Q: What is the target, and where does the binder sit?

A: The target is PxpA, a subunit of 5-oxoprolinase. A helical minibinder of 63 residues lies against a site made mostly of loops. All structures and binding effects here are model predictions, so experiments might show something different.

Q: The target sequence is: MAAIDINCDMGESFGNWQMGNDEAVMPYITSANIAGGYHAGDPHIMRETVELAAEHDVGIGVHPGLPDKMGFGRRKIDASPEEVRDYVVYQLGALTAFARRHGATVQHVKPHGAMYSMLSESPEHARAVMEGMLEVDDDLIYLATDMNIYEVAQDVDGLRAVFEGYVDLDYRADRSLIVEQTLEDRDPELVADRFVSIATEGVVEAANGEEISIPADSICIHGDNPNAVAVLEAIHDRVEKHEIDLVSLPEIV

The starting binder is: RRIDPFEKYPNLPEEAKELAKKYGVSVKEALGMLLYRIGYKYGIPDEEVEELIKEGEEKIKNL

This is the structural model for those sequences.
């Protein structure tokens, strides 16, 4: 039986303004990447998002960003390896306090935006963050968005890491993602078939028609896509038919 | 096809004012928080987001 995680970014609202549909998506996923209050969210939103995840038995992880709330963590900010490590540790610690109130633990770290780019482009920054995670909790899992950072994680002694794949975006033949300006509705049945292909065979068809290897442990779903729930429903129908085991990250590693 | 954030989110100027008050930041900063997030979702380049922030400031003056 193939085992796989479904992850989604959560808690990225501000005050009364909401983008996305965390409440509608949470029943269908196995891991939540909860914003740490730097790029999005705030302490109150973090607590509410943790509570929602706990109610649905969803694995709780931190989605840390650079201290750039105005720019949603998209803008490049200078930080030393030690400084970015401490940004992650701070956001992780805040989320841990809320998780403990619900008898839950934080299972993973998945960096956001420009922080992700910084770690992907600099092994020194990536190692600093990964070592900082282990100093906080040596059971934490790094959720790696690309192969470069996944390979860095493999060289960090004692660190558990998983590799992330996508089904609601197209891949190029070189395994890079085709990021679109507008997230259009995807055919839920096509997306669900991609999910099965990755979950059971570790492959997907690239945009040029070539089959490529995507040996993913977790599939990211963009919860703010207009038809995200329809996509997730189609995925769950396939999971049952193909005897796929949806589990959170600690059960995979 | 481009998305006009102020048509897609008609309450955005008023929400930015509320957000600025809630977080103790300028209206410009609050507009950035909303418009950079929207720009991320719809693939709007940063320089266009900066122009939208200026447009939002003008809309708020007229409230």
């Amino acid at each position: 039986m193939a085992a796989i995680d479904i992850n989604c970014d959560m808690g990225e609202s501000f005050g009364n303004w909401q983008m996305g549909n965390d409440e509608a998506v949470m029943p269908y996923i196995t891991s939540a990447n909860i914003a740490g209050g730097y790029h999005a969210g705030d302490p109150h939103i973090m607590r509410e998002t943790v509570e929602l995840a706990a109610e649905h038995d969803v694995g709780i992880g931190v989605h840390p960003g650079l201290p750039d709330k105005m720019g949603f963590g998209r803008r490049k900010i200078d930080a030393s390896p030690e400084e970015v490590r401490d940004y992650v540790v701070y956001q992780l610690g805040a989320l841990t306090a809320f998780a403990r109130r619900h008898g839950a633990t934080v299972q993973h770290v998945k960096p956001h935006g420009a922080m992700y780019s910084m770690l992907s482009e600099s092994p020194e920054h990536a190692r600093a963050v990964m070592e900082g995670m282990l100093e906080v909790d040596d059971d934490l899992i790094y959720l790696a968005t690309d192969m470069n950072i996944y390979e860095v994680a493999q060289d960090v002694d004692g660190l558990r890491a998983v590799f992330e794949g996508y089904v609601d975006l197209d891949y190029r033949a070189d395994r890079s993602l085709i990021v679109e300006q507008t997230l259009e509705d995807r055919d839920p049945e096509l997306v669900a078939d991609r999910f099965v292909s990755i979950a059971t065979e570790g492959v997907v068809e690239a945009a040029n028609g070539e089959e490529i290897s995507i040996p993913a442990d977790s599939i990211c779903i963009h919860g703010d896509n207009p038809n995200a729930v329809a996509v997730l429903e189609a995925i769950h129908d396939r999971v049952e038919k193909h005897e796929i085991d949806l589990v959170s990250l600690p059960e995979i590693v | 096809r481009r998305i006009d954030p102020f048509e897609k989110y008609p309450n955005l100027p008023e929400e930015a004012k509320e957000l600025a008050k809630k977080y103790g930041v300028s209206v410009k900063e609050a507009l950035g928080m909303l418009l950079y997030r929207i720009g991320y979702k719809y693939g709007i380049p940063d320089e266009e987001v900066e122009e939208l922030i200026k447009e939002g400031e003008e809309k708020i003056k007229n409230l």

Binder M33 rests against target F14 and K69 and shares a backbone hydrogen bond with target M70. What does M33→F do?

A: Computed binding drops sharply, and no reliable pose emerges. A rigid ring probably cannot fit where flexible methionine does.

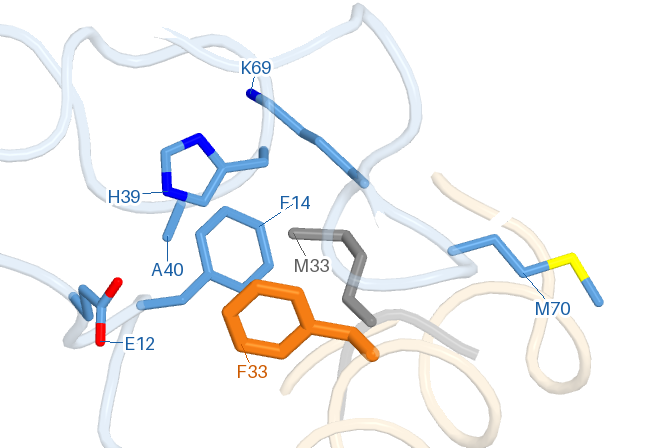
M33→F near target F14, K69 and M70, with the old side chain gray, the new one orange and target residues blue. Dashes in these pictures mark polar contacts in a single prediction; some don't hold up in repeat predictions, and the text doesn't count them.

Q: What about D46→E, where the aspartate forms a salt bridge with target R74?

A: It is computed to be unfavorable. Glutamate only grazes target R74 and R75, though binder E15 gains a hydrogen bond to target W17. The charge is unchanged, so extra length is the likely problem.

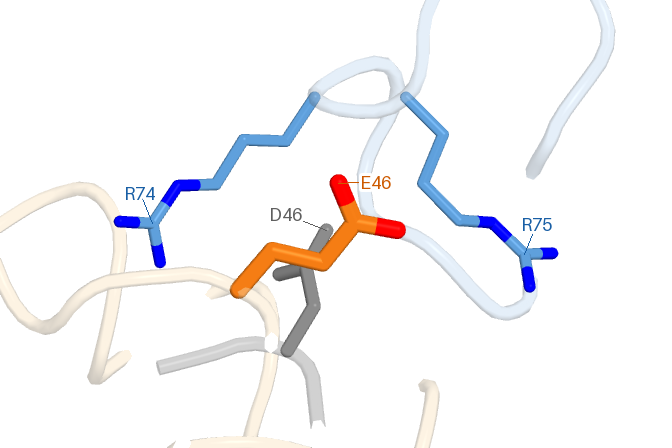
D46→E beside target R74 and R75.

Q: Binder I38 lies against target W17 and M19. How does I38→N fare?

A: The variant is less likely to bind, by the model. Asparagine hardly reaches either residue, and binder Y40, K41 and I44 lose contacts too. An amide seems poorly suited to this greasy patch.

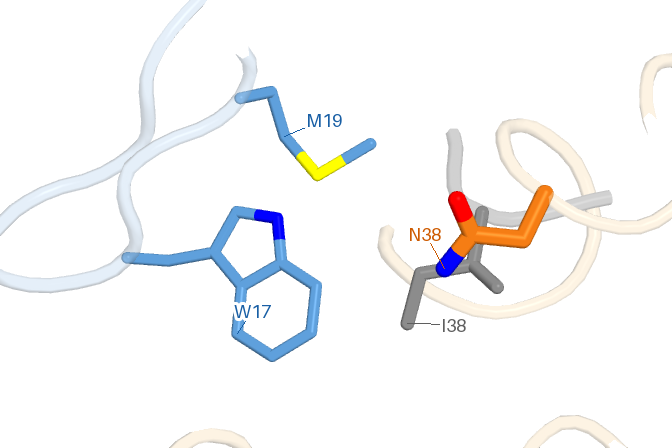
I38→N with target W17 and M19.

Q: And K41→G? The lysine touches target M19 and D224, hydrogen bonding to the latter's backbone.

A: That is predicted to destabilize the complex greatly, leaving the binder's placement uncertain. Glycine removes the side chain behind those contacts and may also loosen the second helix.

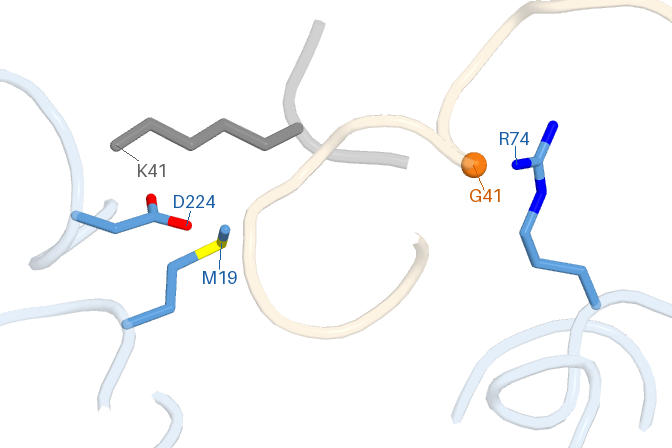
K41→G, overlaid on the earlier design's pose, with target M19, R74 and D224.

Q: Binder K28 leans on target M70. What happens with K28→M?

A: Computed binding falls steeply, with no dependable pose. Methionine could plausibly pack there too, so the contacts do not explain the loss.

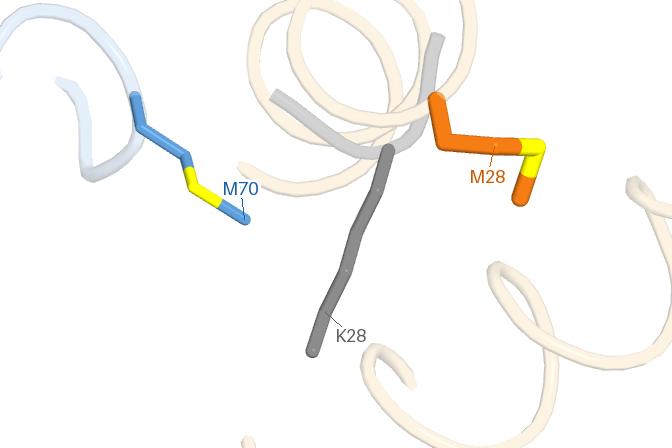
K28→M next to target M70.

Q: Binder Y36 contacts target G71, R74 and R75, and its backbone hydrogen bonds to that R74. What of Y36→F?

A: It is computed to be highly unfavorable, and the model cannot place the binder with confidence. Only the hydroxyl is removed, so it apparently matters, though a bond made through the backbone does not explain why.

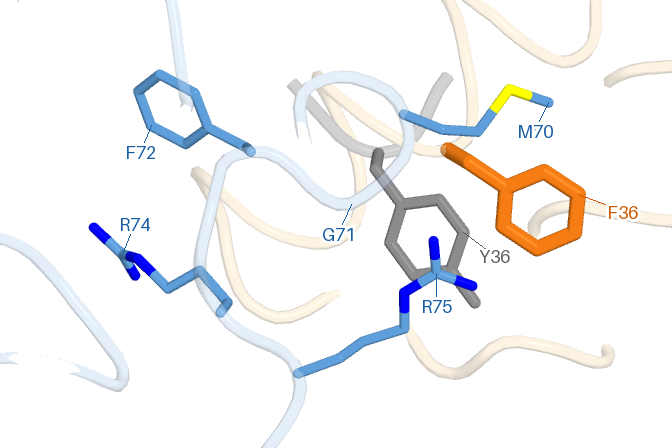
Y36→F among target G71, R74 and R75.

Q: Binder R1 has no lasting contact with the target. What does R1→L do?

A: Computed binding is essentially unchanged, so the start remains the running best. Leucine merely brushes target L183, suggesting that this terminal position contributes little.

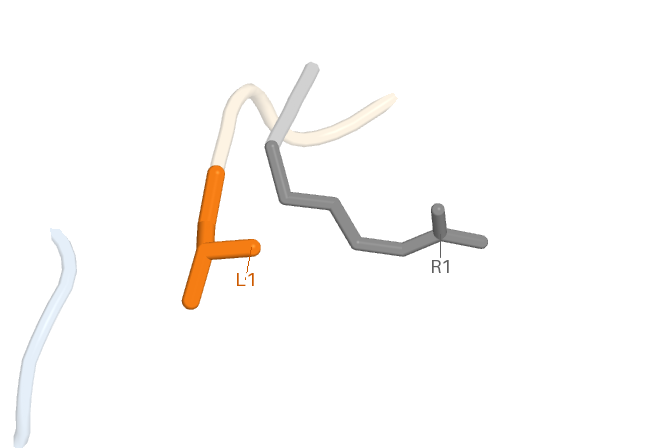
R1→L, with no target residue near enough to draw.

Q: The next round is I3→F + R37→K + G43→N. Of these, only R37 steadily touches the target, packing against its M19 and F72 and forming a salt bridge with its D224. What follows?

A: The combination is predicted to stabilize the complex and becomes the running best. K37 trades the salt bridge for a hydrogen bond to the backbone of target E12, and lies against target F14, M19 and F72. N43 reaches target V179, while F3 finds no steady partner. Binder Y40 gains target H112, and a backbone bond to target R74 shifts from binder Y36 to G39. Slimmer lysine may fit better, but no edit can be credited alone.

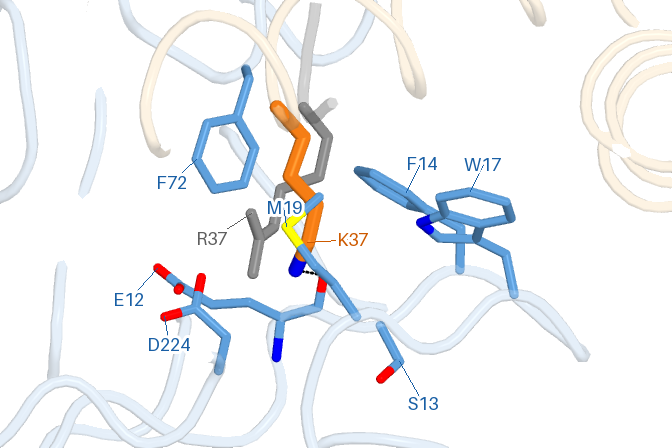
R37→K surrounded by target E12, F14, M19, F72 and D224.

Q: Binder Y42 skims target E180, Q181 and T182. How does Y42→Q compare?

A: Computed binding stays about level, and the edit is not kept. Glutamine skims target T182 and L183, so neither side chain seems to contribute much in this design.

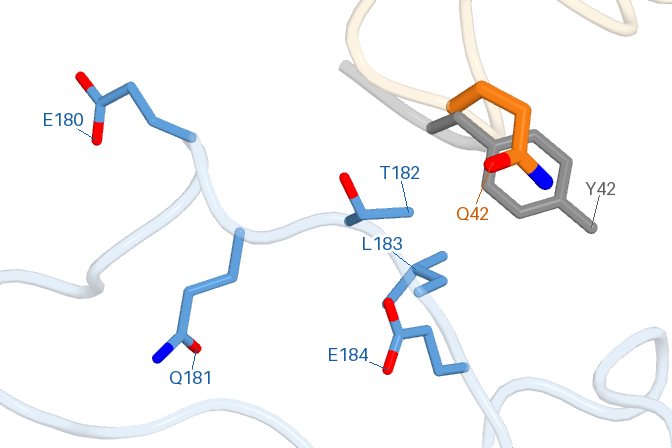
Y42→Q along target residues E180 to E184.

Q: In the running best, I38 rests on target W17. What about I38→T?

A: The variant is about as likely to bind, by the model, and isoleucine stays. Threonine contacts target M19 instead, as does binder Y9. Unlike asparagine, it keeps isoleucine's branching near the backbone and a methyl group, which may suffice.

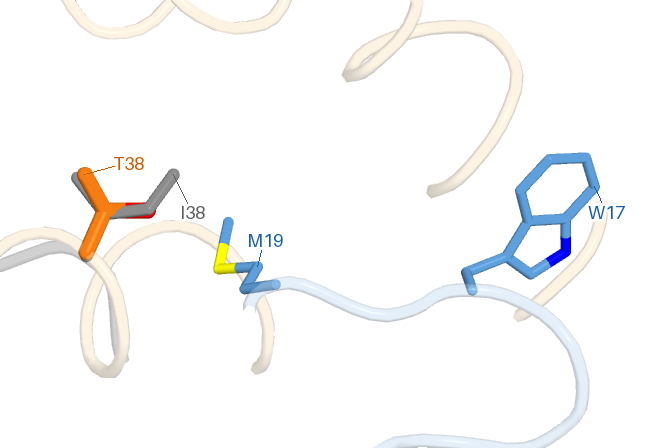
I38→T beside target W17 and M19.

Q: What about F3→I + Y36→I + Y42→A? F3 has no steady partner, Y36 lies against target G71, R74 and R75, and Y42 grazes target E180 to T182.

A: Together they are predicted to destabilize the complex severely, and no trustworthy pose remains. Losing Y36 is a plausible cause, given the Y36→F result, but this round does not separate the edits.

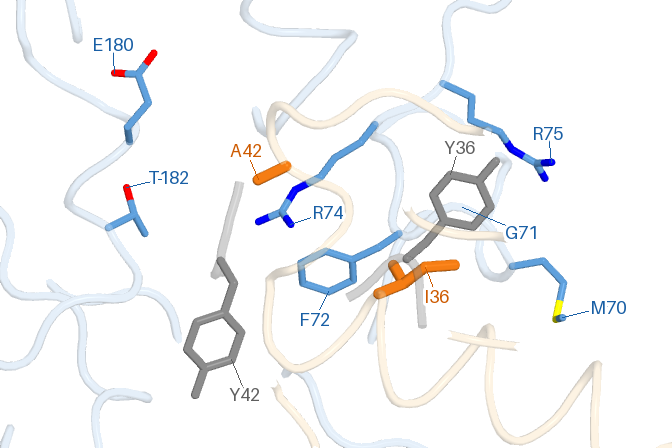
Y36→I + Y42→A with target G71, R74, R75, E180 and T182.

Q: Binder D46 still has its salt bridge to target R74. What does D46→N do?

A: Computed binding goes up, making this the running best. Asparagine packs against target R74 and hydrogen bonds to both its side chain and its backbone, while binder G39 loses its bond to that arginine. Taken with D46→E, this suggests that short reach and hydrogen bonding matter more than charge.

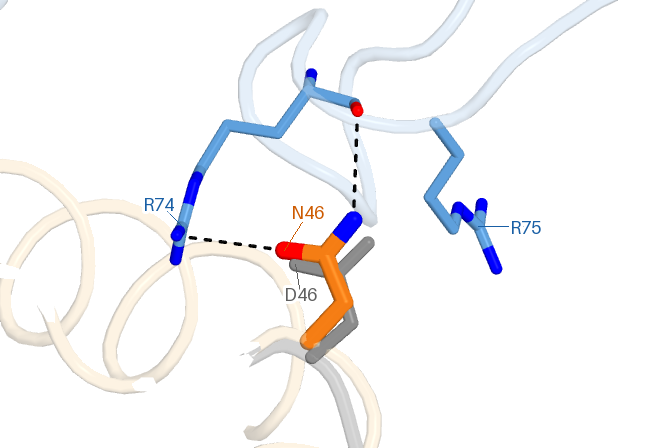
D46→N next to target R74 and R75.

Q: Binder L34 sits against target W17. How does L34→M fare?

A: It is computed to be favorable and is carried forward. Methionine keeps that contact, binder Y36 regains its backbone bond to target R74, and binder K41 gains a hydrogen bond to target N225. A flexible, unbranched chain may let the helix settle better.

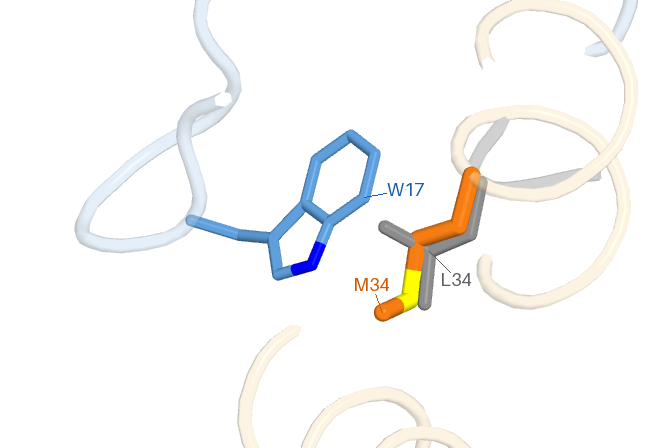
L34→M against target W17.

Q: And G39→R, where the glycine only brushes target R74?

A: The variant is far less likely to bind, by the model. Arginine makes similarly faint contact, while binder Y36 stops packing against target R74 and binder Y40 loses target F72 and H112. Bulk and positive charge beside another arginine probably disturb these neighbors.

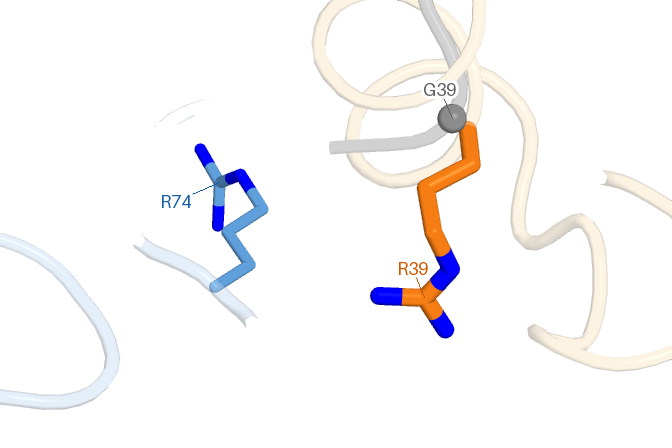
G39→R near target R74.

Q: Binder M34 now covers target W17. What happens with M34→F?

A: Computed binding goes down a long way. The ring still meets target W17, but binder E15 loses that contact, binder K37 loses target F14, and binder Y36 loses its backbone bond to target R74. Stiff bulk may push the helix out of position.

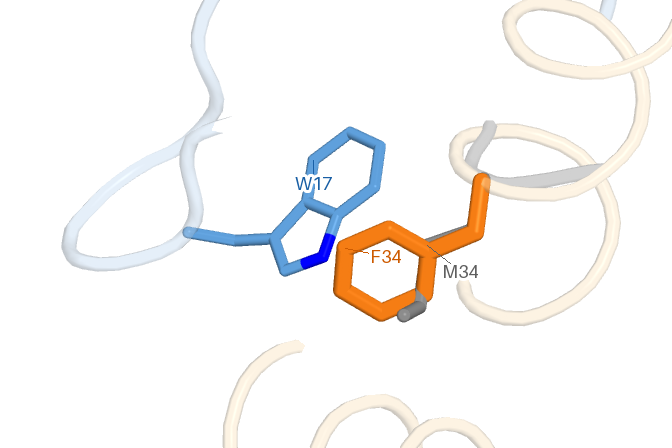
M34→F beside target W17.

Q: Binder Y23 touches target F14, G15, D42 and K69, hydrogen bonding to that D42 and the G15 backbone. What of Y23→H?

A: It is predicted to destabilize the complex. Histidine only grazes target F14, G15 and D42, probably because it is too short to reproduce tyrosine's bonds.

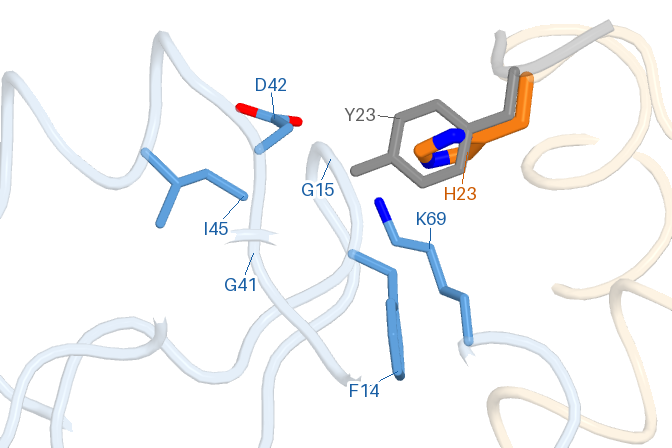
Y23→H with target F14, G15, D42 and K69.

Q: Which design is best overall?

A: The one carrying I3→F + L34→M + R37→K + G43→N + D46→N. By the model, it is far more likely to bind than the start, and its interface is confidently predicted. Its sequence is: RRFDPFEKYPNLPEEAKELAKKYGVSVKEALGMMLYKIGYKYNIPNEEVEELIKEGEEKIKNL

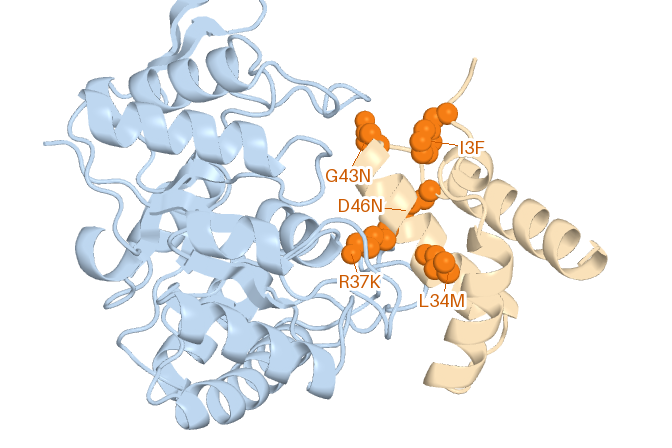
The final complex, with the target pale blue, the binder pale orange and side chains that differ from the start as orange spheres.

Q: What does this target want from a binder?

A: The predictions favor an interface carried by the binder's second helix, with flexible methionines at 33 and 34 against target F14 and W17, and isoleucine or threonine at 38 near target W17 and M19. They favor keeping binder tyrosines 23 and 36, along with K28 by target M70 and K41 by target D224. A short, neutral amide at 46 suits target R74. Binder K37 and N43 are supported only as a set with F3, while positions 1 and 42 each tolerate a substitution.

The predictions argue against phenylalanine at binder positions 33, 34 or 36, histidine at 23, methionine at 28, asparagine at 38, arginine at 39, glycine at 41 and glutamate at 46.